User: What is the target, and where does the binder sit?

Reply: It is a nicotinate (nicotinamide) nucleotide adenylyltransferase from Succinimonas, an enzyme of NAD biosynthesis. The modelled site includes target loop residues Phe40 to Arg45 and Gly79 to Pro83, with His15, His18, the stretch from Asp107 to Gln116, and Ala179 to Arg183. All structures here are computed, and each effect on binding comes from a calculation, not an experiment.

User: The binder is a 120-residue nanobody, numbered sequentially rather than by an antibody scheme.

Target: MIKLGILGGTFDPFHLGHLLILRESMKALSLDRAVVEPNFIPYYREQPVLSGDERLEICRLSVAGMPGVSVSDREVRRGVYTPTYSLLREIRAAEPDTAPVFIIGMDSFLYLHKWQNGPGIPEAGNLAVLKRPGYILKPETLPPELRAIYEKYRAPDNRVTAHSGQIFFLDTPETDISATRIRNLLRRGDLAEAGKYLAPAALPRIDEILKQRLTRSDSGE

Starting nanobody: QVQLQESGGGLVQAGGSLRLSCAASGSTSRIFGMGWYRQAPGKEREQVAGIYRNGITEYADSVKGRFTISRDNDTVYLQMNSLKPEDTAVYYCAALALVSDDSAAEVEYWGQGTQVTVSS

Computed backbone of the complex, before any changes:
Amino acid sequence: MIKLGILGGTFDPFHLGHLLILRESMKALSLDRAVVEPNFIPYYREQPVLSGDERLEICRLSVAGMPGVSVSDREVRRGVYTPTYSLLREIRAAEPDTAPVFIIGMDSFLYLHKWQNGPGIPEAGNLAVLKRPGYILKPETLPPELRAIYEKYRAPDNRVTAHSGQIFFLDTPETDISATRIRNLLRRGDLAEAGKYLAPAALPRIDEILKQRLTRSDSGE
Amino acid sequence: QVQLQESGGGLVQAGGSLRLSCAASGSTSRIFGMGWYRQAPGKEREQVAGIYRNGITEYADSVKGRFTISRDNDTVYLQMNSLKPEDTAVYYCAALALVSDDSAAEVEYWGQGTQVTVSS
């Protein structure tokens, strides 16, 4: 059984916090592989800094030094958002010997019952829940539906033993890196400060992308 | 915390038209999709139409060619033409949003619903 971590997100841009999450999750669960899954759909109101293809490229540069980590272009290439429930089912259908582990923060777990097909997600795959600053799990205070999910699927240890039905609560380092803050720095041209939070291998390409936009905007092309 | 407010439901004769609207308010910056669902008595809730930022739309087969979804910022509209008695249902607005930039967790927000009744 191949243990596959899945890290989904917008990744505009991918940052060092994402690298930490991947490294710590793969170690804690003894994952064989992990895939970075950039989503397609930008927010209605906020303009992205990076295009879909640019986000893919920056993700690939950022994880190039991590054995067993790849970047999927499936959502960007489709041009349609794939709900987590559907994504897990697709992976299991395509890779029957693979046990997927979808990696999320505590902030996301606390809303799991409100996700699209949220109660069904633990039957479609496994979950790994990481600590986030300001988000504390207190089982006795969970809404009843979420508490039922927690009690049914919580794993007693960090051993991935099934293709689905396990929720792992990991004791991993917390990170306070924000893609929103990085985007604001990049929009202001402050790559020196933004670069402190980005993979060094990605910096030259991010710098090039930003310069290309300024050149096109100035020329009116 | 997204709140959805529907309007435009009501009673109409078969062959008639209605326009539903749904305004999103609150923490709307992470919304990436909105749409309409309906539930007739004794049936399961079904998607009617959806729209994403890039203009991609989705429609149930039963409403293609009769219903049109559109969007203006955080407000979506459903133009319903050539209405049939089987379109009678409570229509719910829904919004999909990510919890944070560092999450692929898509949360569904729901409106209270608006009744559409099509008389023969």
């Amino acid at each position: 059984m191949i243990k596959l971590g899945i890290l989904g997100g917008t990744f505009d841009p991918f940052h060092l916090g994402h690298l930490l999450i991947l490294r710590e999750s793969m170690k804690a669960l003894s994952l064989d592989r992990a895939v970075v899954e950039p989503n397609f759909i930008p927010y209605y109101r906020e303009q992205p800094v990076l295009s879909g293809d640019e986000r893919l490229e920056i993700c690939r540069l950022s994880v190039a030094g991590m054995p067993g980590v790849s970047v999927s272009d499936r959502e960007v290439r489709r041009g349609v958002y794939t709900p987590t429930y559907s994504l897990l089912r697709e992976i299991r259908a395509a890779e029957p010997d693979t046990a997927p582990v979808f990696i999320i923060g505590m902030d996301s777990f606390l809303y799991l019952h409100k996700w699209q097909n949220g109660p069904g997600i633990p039957e479609a795959g496994n979950l790994a829940v990481l600590k986030r600053p300001g988000y504390i799990l207190k089982p006795e205070t969970l809404p009843p539906e979420l508490r039922a999910i927690y009690e049914k699927y919580r794993a007693p240890d960090n051993r991935v033993t099934a293709h689905s039905g396990q929720i792992f609560f990991l004791d991993t380092p917390e990170t306070d890196i924000s893609a929103t803050r990085i985007r604001n720095l990049l929009r202001r041209g402050d790559l020196a400060e933004a670069g402190k939070y980005l993979a060094p291998a990605a910096l030259p390409r991010i710098d090039e992308i930003l310069k290309q936009r300024l050149t096109r905007s100035d020329s009116g092309e | 915390q997204v709140q959805l407010q529907e309007s435009g439901g009501g009673l109409v004769q078969a062959g008639g038209s209605l326009r539903l609207s749904c305004a999103a308010s609150g923490s709307t910056s992470r919304i990436f999709g909105m749409g309409w669902y309906r539930q007739a008595p004794g049936k399961e809730r079904e998607q009617v139409a959806g729209i994403y930022r890039n203009g991609i739309t989705e429609y149930a087969d039963s409403v293609k060619g009769r219903f049109t979804i559109s969007r203006d910022n955080d407000t979506v509209y459903l133009q319903m033409n050539s209405l049939k008695p089987e379109d009678t249902a409570v229509y719910y607005c829904a919004a999909l949003a990510l919890v944070s930039d560092d999450s692929a967790a898509e949360v569904e927000y729901w409106g209270q619903g608006t009744q559409v009744t099509v008389s023969s």

What does G33R/D101K do?

Reply: It is predicted to be neutral. In CDR3, Asp101 hydrogen-bonds to target Thr180 and forms a salt bridge with Arg183; lysine keeps neither. CDR1 position 33 has no steady contact either way. The pose shifts, and new packing against target Tyr43 and Arg45 may offset the losses. The starting design remains the template, the best so far, on which swaps are made.

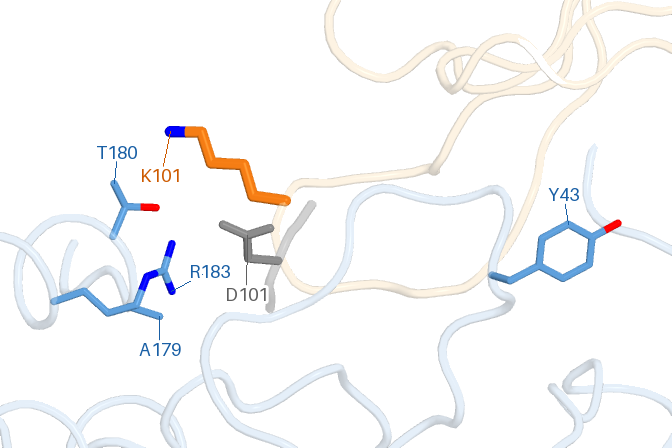
D101K near target Thr180 and Arg183, with the old side chain gray, the new one orange and target residues blue. Only one of the repeated predictions is pictured each time, with dashes for its possible hydrogen bonds; the discussion ignores those that don't recur across predictions.

User: And I31K/N54R?

Reply: This mutant scores far below the template. Ile31 in CDR1 only grazes target Tyr44, and Asn54 in CDR2 has no steady partner. The mutant cannot be placed reliably, so contacts don't explain the drop or single out either swap.

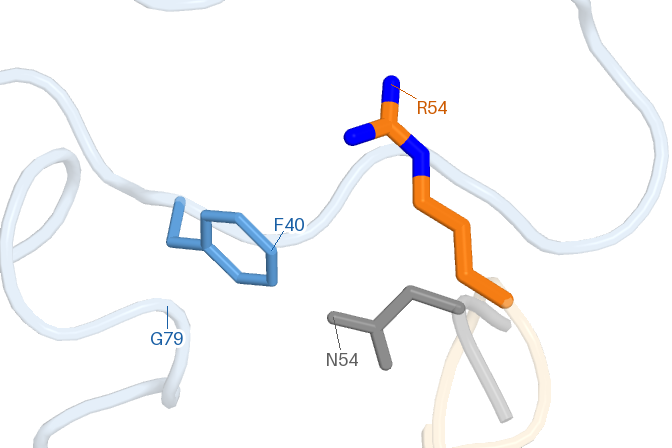
N54R laid onto the template's pose, near target Phe40 and Gly79.

User: How does E58K/V99L fare?

Reply: It is expected to be a stronger binder and becomes the template. In CDR2, Glu58 just brushes target Val80, while lysine has no lasting contact. In CDR3, Val99 packs against target Asp107, Ser108 and Tyr111; leucine keeps Asp107 and Tyr111. Binder Arg53 and Leu96 also gain packing on target Tyr43 and Gln116, respectively. This mutant alone cannot divide the credit between the swaps.

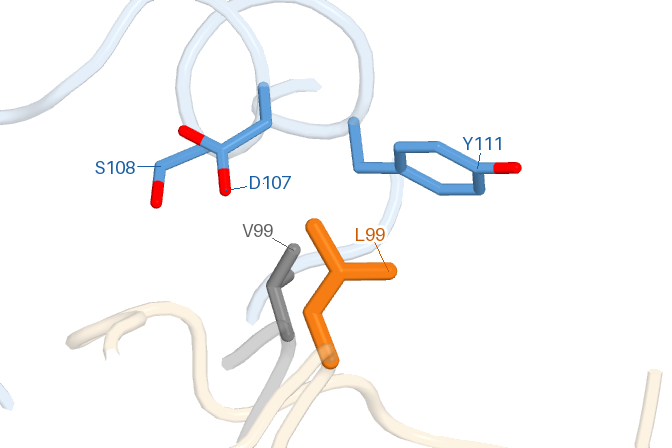
V99L beside target Asp107, Ser108 and Tyr111.

User: What about S103R/A104I?

Reply: The pair is predicted to destabilize the complex severely. In the template's CDR3, Ser103 hydrogen-bonds to target Ser108, and Ala104 rests against target Phe102. The mutant has no dependable pose. Two bulky residues may overfill a space suited to small ones, though either could be responsible.

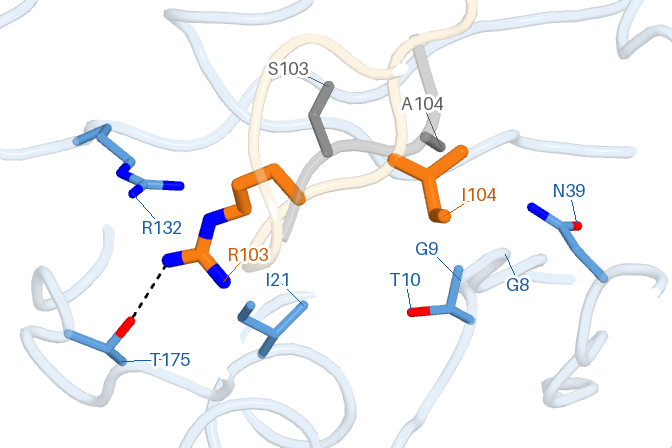
S103R/A104I near target Gly8, Thr10, Ile21 and Arg132.

User: And A104S on its own?

Reply: It scores level with the template and is not kept. Serine packs against target Phe102 as alanine does, suggesting that a hydroxyl fits in this setting. Elsewhere, binder Glu108 loses a hydrogen bond to target Gln116, and binder Arg53 lies near the like-charged target Arg45.

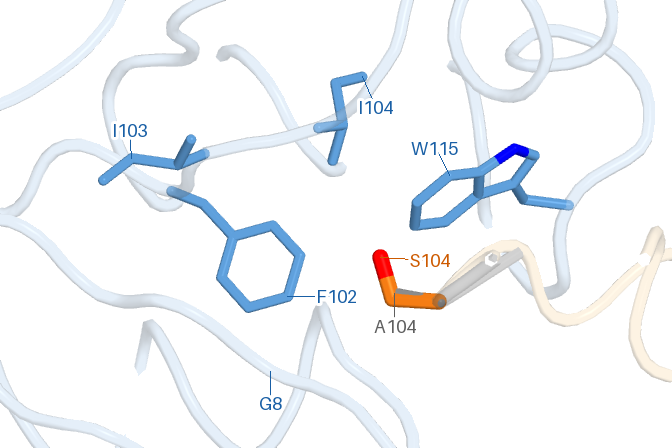
A104S beside target Gly8, Phe102 and Trp115.

User: What happens with E108W?

Reply: The swap is predicted to be deleterious. At this CDR3 position, tryptophan preserves the backbone hydrogen bond with target Lys114 and the packing on Gln116, but not glutamate's hydrogen bond to Gln116. Binder Tyr52 also leaves target Tyr81, although binder Glu106 gains packing on Trp115. A large ring may suit this polar spot poorly.

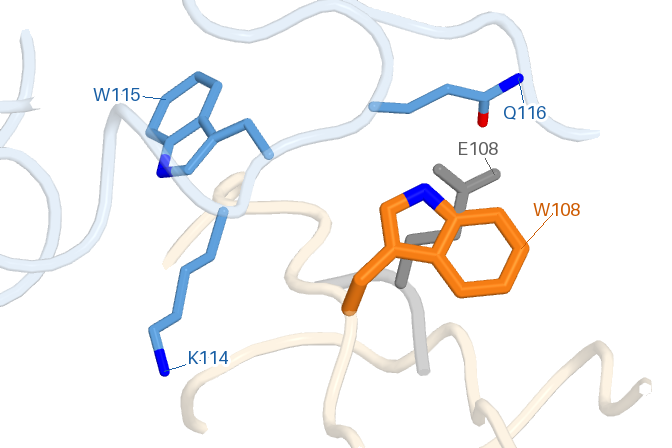
E108W beside target Lys114, Trp115 and Gln116.

User: What does I56M change?

Reply: It is predicted to be neutral, so isoleucine stays. Ile56 in CDR2 makes only glancing contact with target Gly79, whereas methionine packs against Val80. That nonpolar contact apparently adds little.

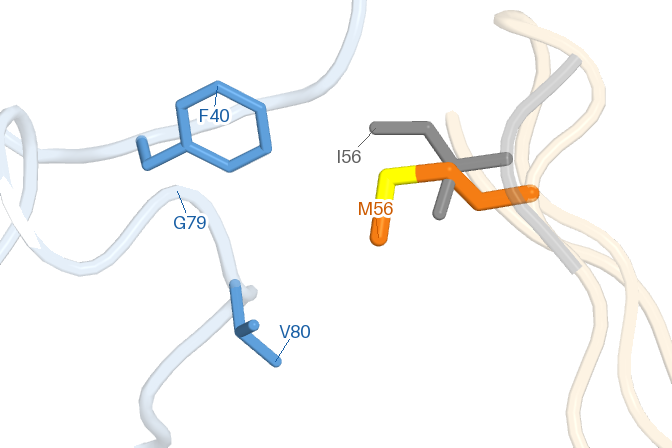
I56M near target Phe40, Gly79 and Val80.

User: How about R30Y?

Reply: This mutant scores above the template and replaces it. Arg30 in CDR1 hardly reaches target Tyr44, but tyrosine packs against Tyr43. An aromatic ring plausibly suits this tyrosine-rich loop better than a flexible, charged chain. Binder Arg53 and Asp101 gain packing on target Pro42 and Ala179, respectively, while binder Glu108 loses its hydrogen bond to Gln116.

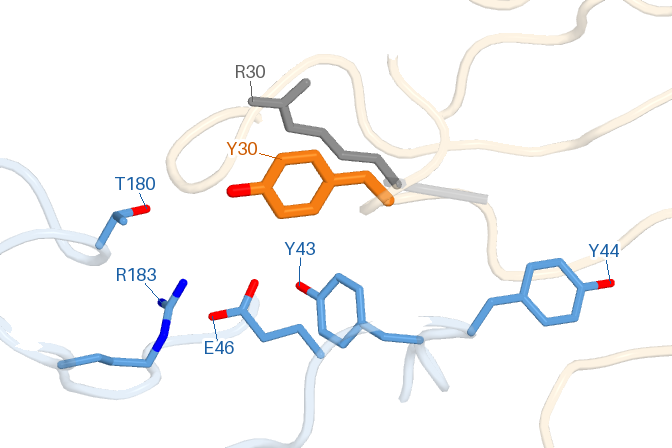
R30Y beside target Tyr43 and Tyr44.

User: And E108W on this template?

Reply: It is expected to be a weaker binder here too. Both side chains pack on target Gln116, with the backbone bond to Lys114 intact, but binder Leu96 loses its contact with Gln116. This template already lacks glutamate's hydrogen bond to Gln116, so that bond cannot explain both results. Tryptophan's bulk may instead disturb nearby packing.

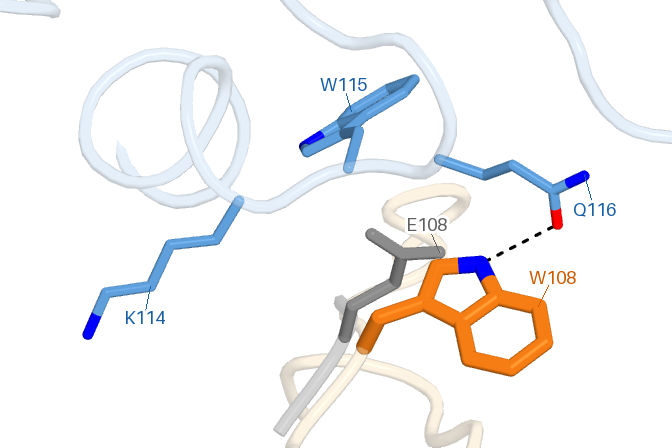
E108W with target Lys114, Trp115 and Gln116.

User: What does S103M do?

Reply: It is predicted to destabilize the complex. Serine's hydrogen bond to target Ser108 gives way to methionine packing against target Ile103 and Ile104. Binder Ala104 gains contacts with target Gly8, but binder Phe32, Tyr52 and Leu99 lose theirs with target Ile41, Tyr81 and Asp107, respectively. A small polar residue seems to seat the loop better, consistent with the arginine-containing mutant.

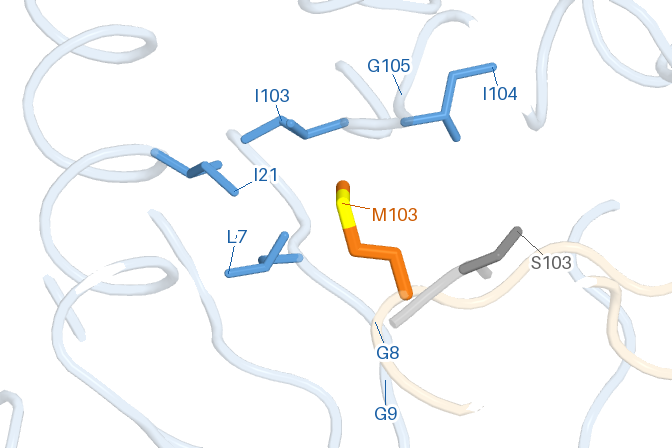
S103M near target Gly8, Ile103 and Ile104.

User: What if L99V restores the original residue?

Reply: That scores below the template. Leucine packs on target Asp107 and Tyr111, whereas valine here reaches only Tyr111. Binder Ser100 gains a hydrogen bond to target Asp107, but binder Arg53 loses Pro42. This isolates position 99 and suggests that leucine's extra length contributes to the earlier double mutant's gain.

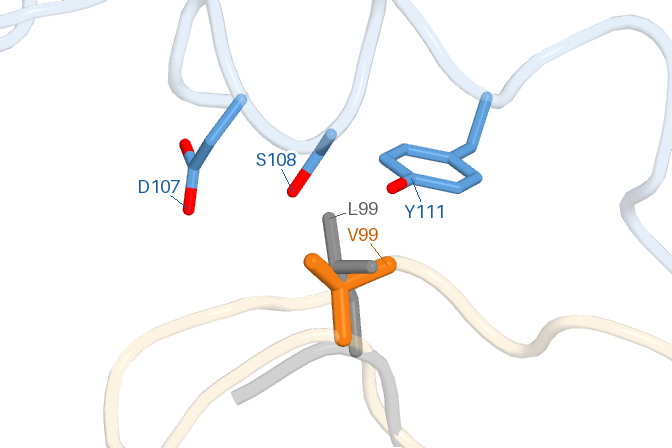
L99V near target Asp107, Ser108 and Tyr111.

User: How does L96E turn out?

Reply: It is predicted to be strongly deleterious. Leu96 in CDR3 packs against target Gln116, while glutamate lies against Tyr81 instead. Binder Tyr30 gains a contact with target Tyr44, and binder Arg71 loses one. The likely cost is a charge without a partner in place of nonpolar packing.

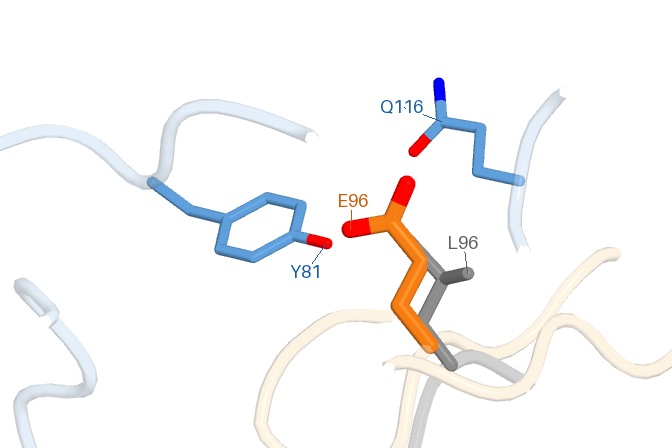
L96E near target Tyr81 and Gln116.

User: And L98T?

Reply: The swap is predicted to be beneficial and is carried forward. Leu98 in CDR3 packs on target Ile41; threonine packs on Tyr43. Binder Phe32 likewise moves from Ile41 to Tyr43, while binder Tyr52 picks up Ile41 and Tyr30 picks up Tyr44. Binder Arg53 loses its packing on Pro42 and its hydrogen bond to the Tyr43 backbone. The smaller residue may let the binder's rings settle better against this loop.

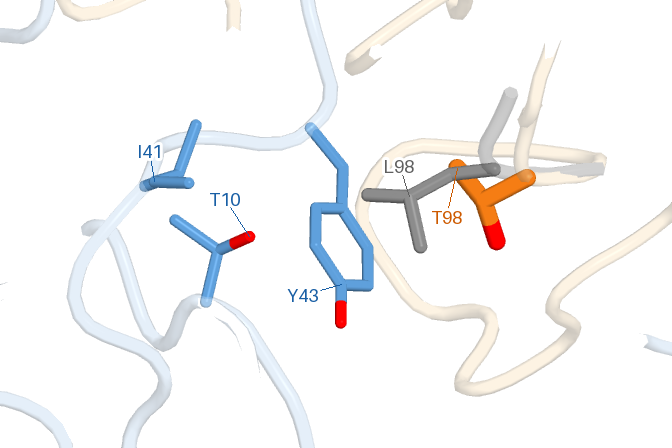
L98T beside target Thr10, Ile41 and Tyr43.

User: What does A104S do in this background?

Reply: Here it is expected to be a weaker binder. Alanine rests on target Phe102, but serine packs against and hydrogen-bonds to target Asn39, and the pose shifts. Binder Thr28 and Ser29 lose hydrogen bonds to target Arg45, and Tyr30 leaves Tyr44, although binder Phe32 gains contacts with both. Since the same swap is neutral on an earlier template, the hydroxyl's cost seems to depend on whether the pose holds.

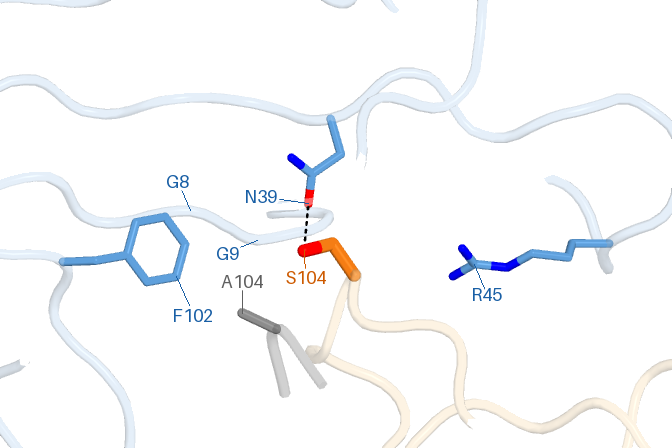
A104S near target Gly8, Asn39 and Phe102.

User: Which design is best overall?

Reply: The one carrying R30Y/E58K/L98T/L99V. It is expected to be a much stronger binder than the start, and its interface is modelled with confidence.

Its sequence: QVQLQESGGGLVQAGGSLRLSCAASGSTSYIFGMGWYRQAPGKEREQVAGIYRNGITKYADSVKGRFTISRDNDTVYLQMNSLKPEDTAVYYCAALATLSDDSAAEVEYWGQGTQVTVSS

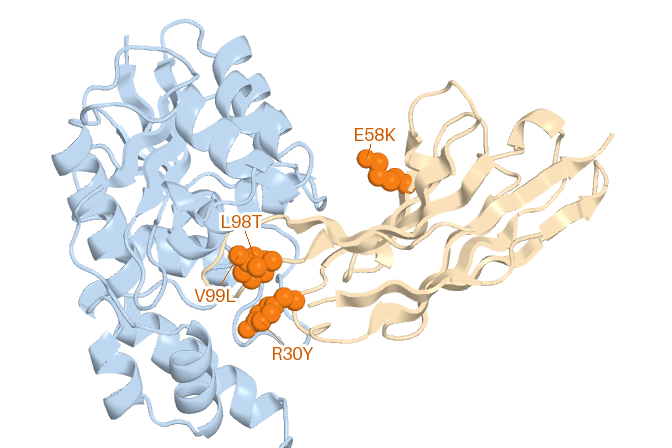
The final complex, with the target pale blue, the binder pale orange and side chains that differ from the start as orange spheres.

User: What does this target want from a binder?

Reply: The predictions favor aromatic packing along the target loop from Ile41 to Arg45 and on Tyr81, supplied by binder Tyr30, Phe32 and Tyr52, with a compact threonine at 98. Binder Thr28 and Ser29 hydrogen-bond to target Arg45, and framework Asp74 forms a salt bridge with it.

In CDR3, they favor leucine at 96, against target Tyr81 and Gln116, and at 99, against Tyr111. Small residues suit 103 and 104: serine to bond with target Ser108, alanine to rest on Phe102. Acidic binder residues supply much of the polar network, with Asp101 meeting target Thr180 and Arg183, Asp102 meeting His15 and His18, and Glu106 meeting Tyr81 and Thr84. The latter two are never swapped, and Asp101 is lost in a neutral double mutant, so none is shown to be essential.

The predictions argue against glutamate at binder position 96, valine at 99, bulk at 103, serine at 104 in the final background, tryptophan at 108, and positive charges added together at 31 and 54.